# Nanobody designs against a succinylglutamate desuccinylase/aspartoacylase family protein

The target is a succinylglutamate desuccinylase/aspartoacylase family protein from Enterobacterales.

Target sequence: MRNLFAPSLINTASQPADPSLQVFIPAGGNLLSPGDGWFEPVVEIGDEVQAGDLAGWLHRLSEPEAIPQAIHFKVKGRVYSQRTFGATSQGNSLAVLVQNLSNKERS

Starting nanobody, numbered sequentially rather than by an antibody scheme: QLQLVESGGGLVQAGGSLRLSCTASGSPYLMGWFRQGPGKEREFVASIPWGGGGPYYVDSVKGRFTISRDNAKNTLYLQMNSLKSEDTAVYYCAAITNSHFRTWDHWGKGTRVTVSS

Modelled complex:
């Protein structure tokens, strides 16, 4: 069973959603680092993003002249939390997106 | 200000190849391709930073599509090989120019790719 309340996600989401707000984490909404390096975010908590939007840059210190790797969101959503900036390892969460349940009702 | 003009779309048989081009009228920071299939949401396909840094691909096209850039001509390419019917879509060129790298702020009008069996 996956850990529904991973300690790192709970720490970055220190305030539960207001009872008047209903949100969920969409599939693909937990953005993970593809490798080790230094992550430079270009988003802030509260930003609304689309699938394919740039989340930030991963700098690979093993390649001193390389242009950093662009990291893209997989789905649309609002940036709910960010856990990691600076040094990161493969698999670390870089951002978590949420969607409003009212978006589902508008369909 | 920035204008993006796609070309190279058309009808192609499954298993075939097609090359898309996108000419930019200025110097974008990041360029990429999106596509929208019939009745589907627009989806990201690939990107490449200005200056020839590492390309990025979604899993469904990795190994079949190659994104590349000719900086002297401000032209982006998408080489599409081993095409499948699921690749049928309107393909859009997009760019991020100056807006803090968050949002794709320029879009082409799209070029239609139809893959028939």
């Amino acid at each position: 069973m996956r850990n529904l309340f991973a300690p790192s996600l709970i720490n970055t989401a220190s305030q539960p959603a207001d009872p008047s707000l209903q949100v969920f984490i969409p599939a693909g909404g937990n953005l993970l680092s593809p490798g080790d390096g230094w992550f430079e975010p270009v988003v802030e908590i509260g930003d609304e993003v689309q699938a394919g939007d740039l989340a930030g840059w991963l700098h690979r210190l093993s390649e001193p002249e390389a242009i950093p790797q662009a990291i893209h969101f997989k789905v649309k959503g609002r940036v709910y939390s960010q856990r990691t900036f600076g040094a990161t390892s493969q698999g670390n969460s870089l951002a978590v997106l949420v969607q409003n349940l009212s978006n589902k009702e508008r369909s | 200000q920035l204008q993006l003009v796609e070309s190279g779309g058309g009808l192609v048989q499954a298993g075939g190849s097609l090359r898309l081009s996108c000419t930019a009228s200025g110097s974008p920071y990041l360029m990429g391709w999106f596509r929208q299939g019939p009745g589907k949401e627009r989806e990201f396909v690939a990107s490449i930073p200005w200056g020839g840094g590492g390309p990025y691909y979604v899993d469904s096209v990795k190994g079949r599509f190659t994104i590349s850039r000719d900086n002297a001509k401000n032209t982006l390419y998408l080489q599409m090989n081993s095409l499948k019917s699921e690749d049928t879509a309107v393909y859009y060129c997009a760019a991020i120019t100056n807006s803090h790298f968050r949002t794709w702020d320029h879009w082409g009008k799209g070029t239609r790719v139809t893959v028939s069996s």

All structures and binding effects described here are predicted by computation, and none has been measured in a laboratory.

## CDR3 and the target surface from E40 to W57

The first design puts S99K into the nanobody's CDR3, and predicted binding is improved. The starting sequence cannot be placed reliably on the target, so there are no serine contacts to compare. K99 forms a salt bridge with target E40, lies against target W57 and makes a backbone hydrogen bond to it. Lysine plausibly suits this spot because its long aliphatic stem can cover an aromatic ring while its charged tip reaches an acid. This design becomes the template, the sequence to which further mutations are added.

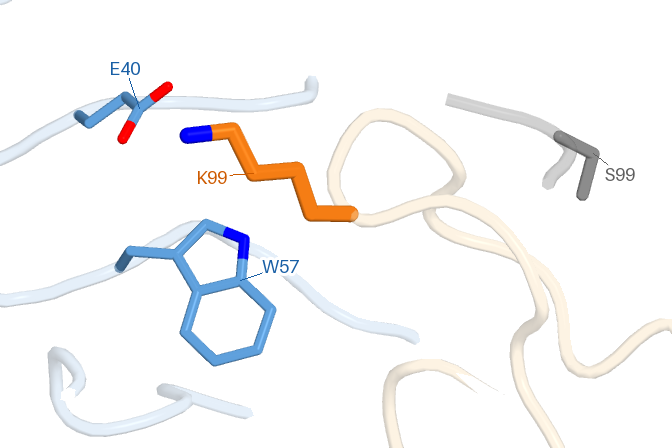
S99K beside target E40 and W57, with the old binder laid onto the new pose, the old side chain in gray, the new one in orange and target residues in blue. These views use one predicted model apiece and draw its polar contacts as dashes; the discussion ignores those that don't recur across predictions.

With R102F, predicted binding is much weaker. In the template, R102 rests on target V43 and D47, forms a salt bridge with D47 and hydrogen bonds to the backbone of E48, while its own backbone pairs with that of target L54. With phenylalanine there, the model finds no dependable binding mode. The likely cost is the loss of the polar side-chain interactions beside an acidic stretch of the target. The template keeps R102.

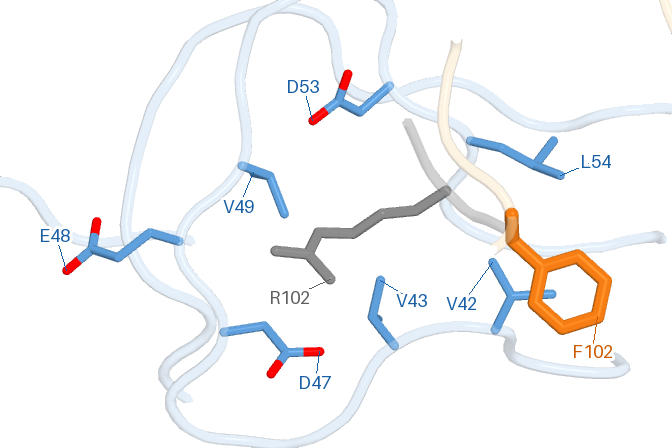
R102F laid onto the template's pose, with target V43, D47, E48 and L54 among the residues drawn.

H100Y leaves predicted binding essentially unchanged. Histidine and tyrosine alike only graze target E40 and V42, which suggests that neither ring contributes much to the interface. The mutation is not carried forward.

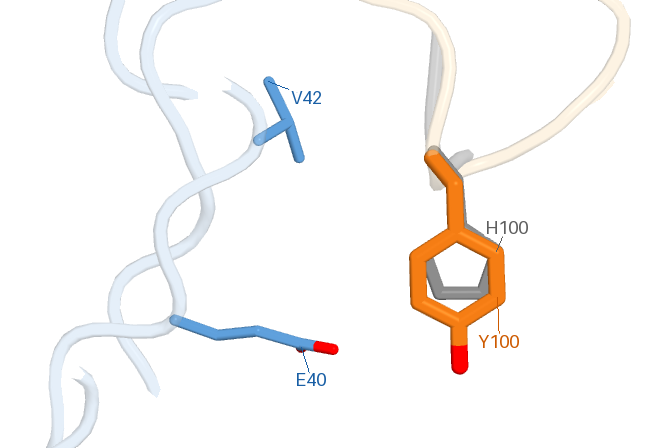
H100Y next to target E40 and V42.

The design carrying I96A has lower predicted affinity than the template. I96 sits against target L54, whereas alanine makes no lasting contact with the target. Binder P49 gains a contact with target W57, but this apparently does not make up for the lost hydrophobic pairing of isoleucine and leucine. I96 stays.

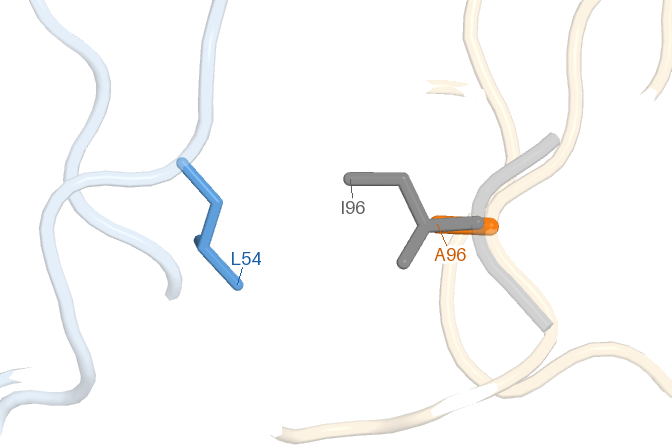
I96A opposite target L54.

R102H makes predicted binding stronger. Histidine gives up arginine's salt bridge with target D47 and, in this model, the hydrogen bond to the E48 backbone. It keeps the main-chain pairing with target L54, and its packing extends from V43 and D47 to V49, D53 and L54. Elsewhere, binder P49 comes against target W57 and binder L30 loses contact with target A70. A reasonable inference is that a compact polar ring fitting closely among these residues is worth more than the charge pair. The template now carries S99K and R102H.

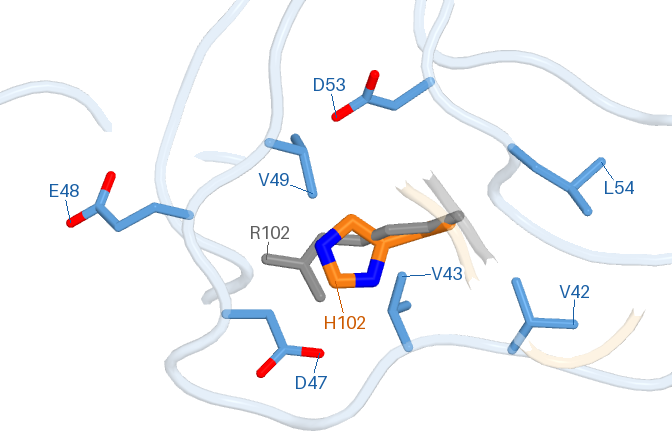
R102H among target V43, D47, E48, V49, D53 and L54.

## The patch around target H72 and G52

S47H, at the edge of the nanobody's CDR2, sharply reduces predicted binding. S47 hydrogen bonds to target H72, and the histidine variant has no trustworthy placement on the target. Histidine can also form hydrogen bonds, so size is the more probable problem: a ring may not fit where a small hydroxyl does. The serine is retained.

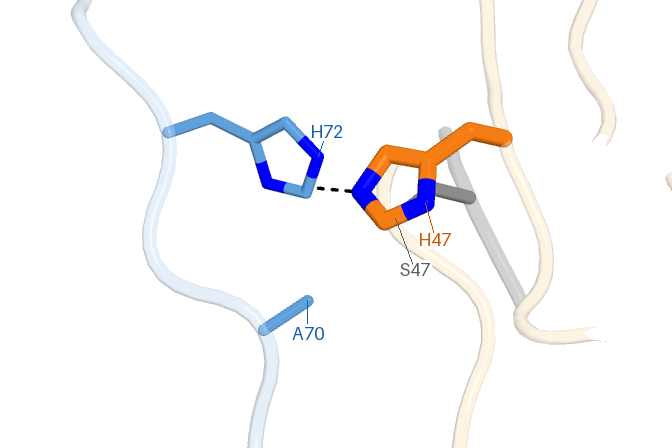
S47H near target A70 and H72.

For W104L, in CDR3, predicted affinity is far lower. W104 hydrogen bonds to the backbone of target G52 and lies against D53 and H72. Leucine is hydrophobic too, but it has neither the broad flat ring nor the indole NH, and losing these may be why the modelled complex becomes uncertain. The template keeps its tryptophan.

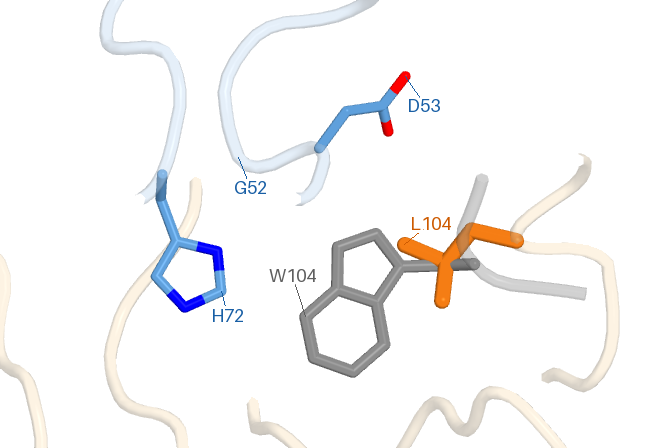
W104L laid onto the template's pose, with target G52, D53 and H72.

## CDR3 along target D47, E48 and D53

Predicted affinity is higher with T103R. Threonine only brushes target D53, while the longer arginine reaches the backbone of target E48 and hydrogen bonds to it. Binder L30 also regains its contact with target A70. The added bond probably helps, and a positive charge should be comfortable in this acidic neighborhood, although no salt bridge appears. T103R joins S99K and R102H in the template.

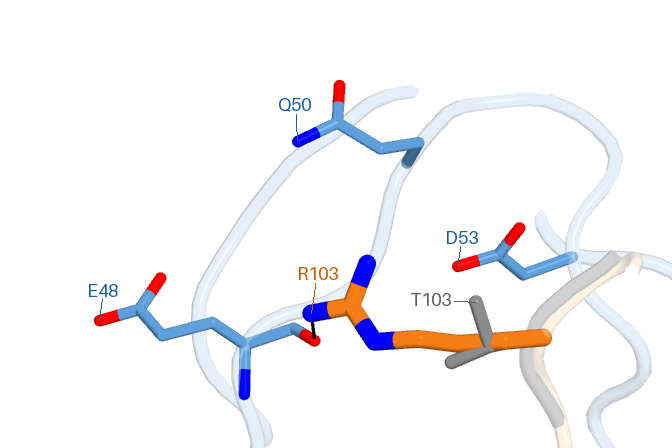
T103R with target E48, Q50 and D53.

At the same position, R103K gives about the same predicted binding as the new template. Lysine preserves the hydrogen bond to the target E48 backbone and adds a salt bridge with D53. Meanwhile, binder H100 gains a hydrogen bond to target E40, and binder H102 loses its packing against target D53. These changes may offset one another, and either long basic side chain seems to serve. R103 remains in the template.

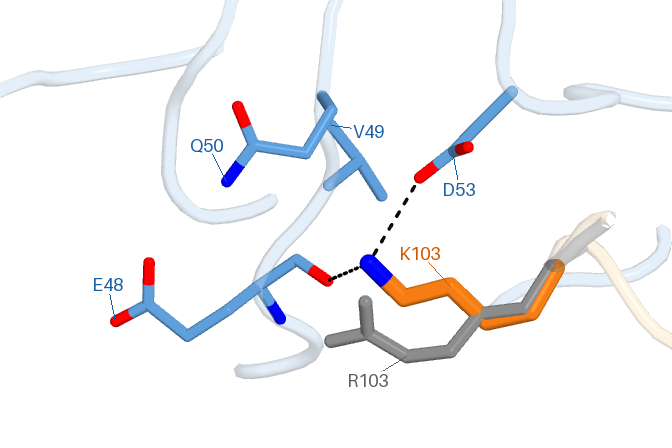
R103K with target E48, V49, Q50 and D53.

H102L greatly weakens predicted binding. In the current template, H102 nestles among target V43, D47, V49 and D53, hydrogen bonds to the E48 backbone and pairs its main chain with L54. The leucine design cannot be docked with any certainty. Both nonpolar residues tried here, phenylalanine and leucine, fare far worse than the polar residues they replace. This suggests that, despite its valines, the site needs a side chain able to donate a hydrogen bond. H102 is kept.

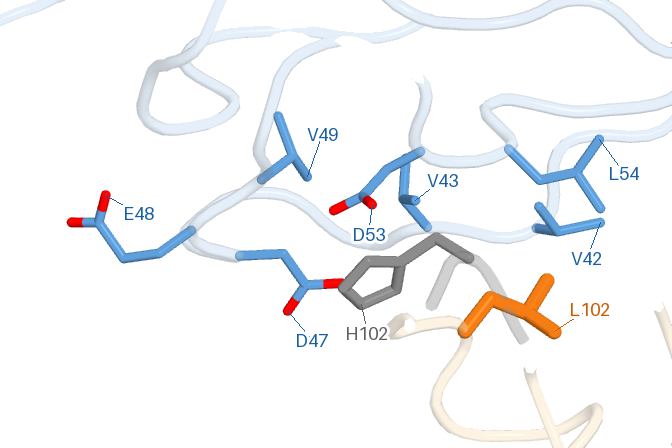
H102L among target V43, D47, E48, V49, D53 and L54.

## The surface around target W57 and I67

With K99L, predicted affinity is much lower. Leucine keeps both of the lysine's contacts, the packing against target W57 and the backbone hydrogen bond to it. Binder F34 picks up a contact with target G52, and binder L30 loses its contact with target A70. These small shifts do not explain so large a drop. Lysine's charge may matter near target E40, but the salt bridge seen in the first design is absent from this template's model, so that reading is tentative. K99 stays.

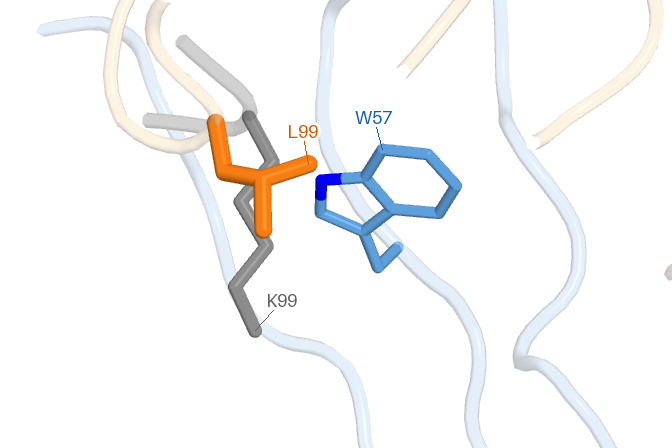
K99L against target W57.

W50Y, in CDR2, makes no appreciable difference to predicted binding. Either aromatic residue has only a glancing contact with target I67, so the position appears peripheral. The variant's model adds packing between binder Y29 and target W57 and a hydrogen bond from binder H100 to target E40, with no evident net benefit. The template retains W50.

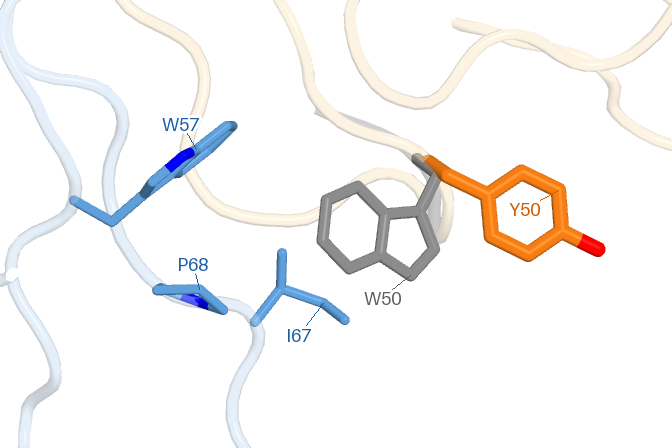
W50Y near target W57, I67 and P68.

In CDR1, L30W leaves predicted binding strongly reduced. L30 fits against target W57 and A70, and with tryptophan in its place no well-defined complex emerges. The much larger ring probably crowds this space and keeps neighboring residues from seating. The mutation is dropped.

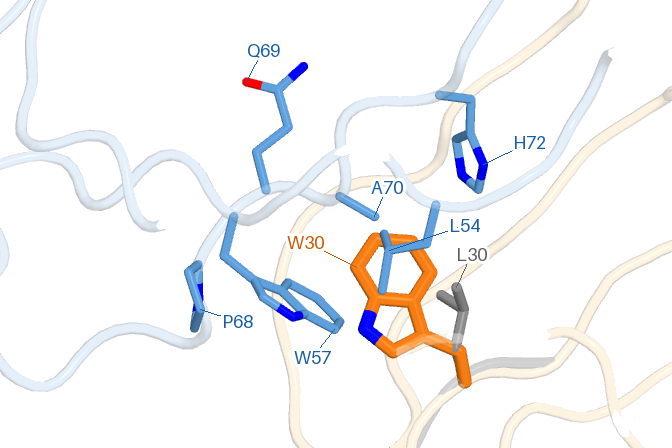
L30W laid onto the template's pose, with target L54, W57, A70 and H72 among the residues drawn.

Predicted binding holds roughly steady with P49V in CDR2. The binder's new valine covers target W57 and I67 just as the proline does, which suggests that a small nonpolar side chain is enough and that proline's rigid backbone is not essential. Binder Y29 also meets target W57, and binder E41 forms a salt bridge with target K76, without a clear overall gain. P49 is kept.

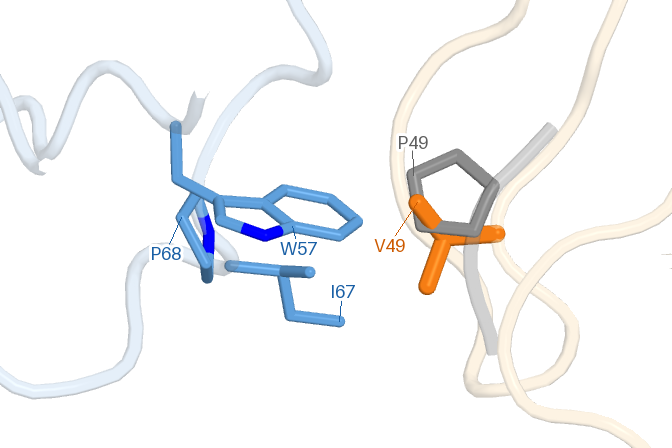
Binder mutation P49V with target W57, I67 and P68.

## CDR3 against target G52 and H72

W104D gives far weaker predicted binding. In this template, W104 hydrogen bonds to the backbone of target G52 and leans on H72, while the aspartate variant has no reliable bound arrangement. Aspartate removes both the ring and the hydrogen bond donor, and its negative charge may also be repelled by nearby target D53. The template is left as it is.

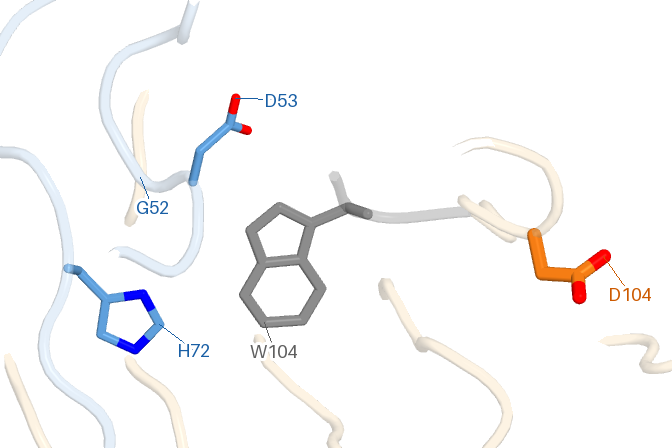
W104D laid onto the template's pose, beside target G52, D53 and H72.

With W104Q, predicted affinity is likewise far lower. The tryptophan's contacts with target G52 and H72 again give way to an uncertain placement. Glutamine is neutral and can donate a hydrogen bond, so a donor alone does not appear sufficient. Since nonpolar, acidic and neutral polar replacements all fare badly, the size and shape of the indole are probably what matter. W104 remains.

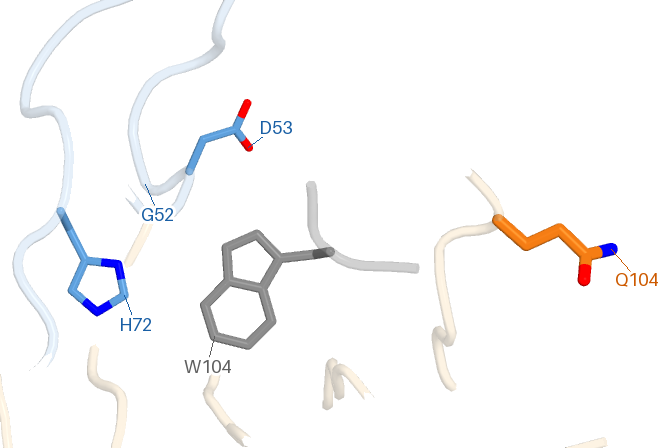
W104Q laid onto the template's pose, near target G52, D53 and H72.

## The interface as a whole

The best design carries S99K, R102H and T103R, and its predicted binding is far stronger than that of the starting nanobody. Unlike the start, it has a confidently modelled interface.

Its sequence: QLQLVESGGGLVQAGGSLRLSCTASGSPYLMGWFRQGPGKEREFVASIPWGGGGPYYVDSVKGRFTISRDNAKNTLYLQMNSLKSEDTAVYYCAAITNKHFHRWDHWGKGTRVTVSS

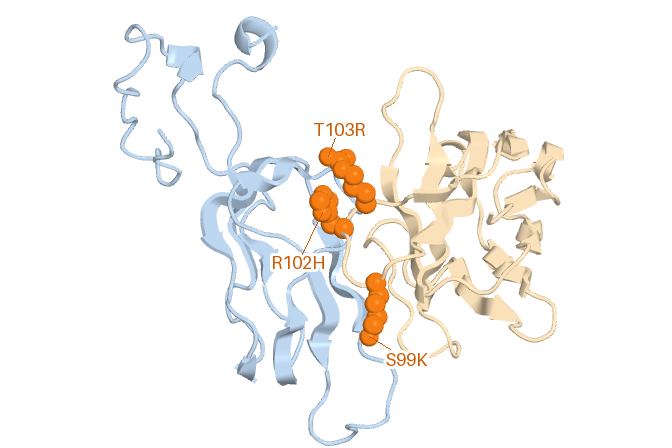
The whole final complex, with the target in pale blue, the binder in pale orange and the side chains changed by S99K, R102H and T103R as orange spheres.

The predictions favor a CDR3 that combines close packing with hydrogen bonds to the target's backbone at E48, G52 and L54. Binder position 102 does best with the compact polar ring of histidine, with arginine second. Position 103 suits a long basic residue, either arginine or lysine. Position 104 calls for tryptophan against target G52 and H72, and position 99 favors lysine over serine or leucine beside target W57.

Around these residues, the models favor medium-sized aliphatic side chains, with binder L30 on target W57 and A70 and binder I96 on target L54. They also favor the small hydroxyl of binder S47 at target H72. Binder F44 and Y56 lie against that histidine too, although no mutation tests them. H100Y, W50Y and P49V are tolerated, so similar side chains at those positions appear to offer some freedom.

The changes the predictions argue against are nonpolar replacements at binder positions 99 and 102, added bulk at 30 and 47, a shortened side chain at 96, and loss of the tryptophan at 104.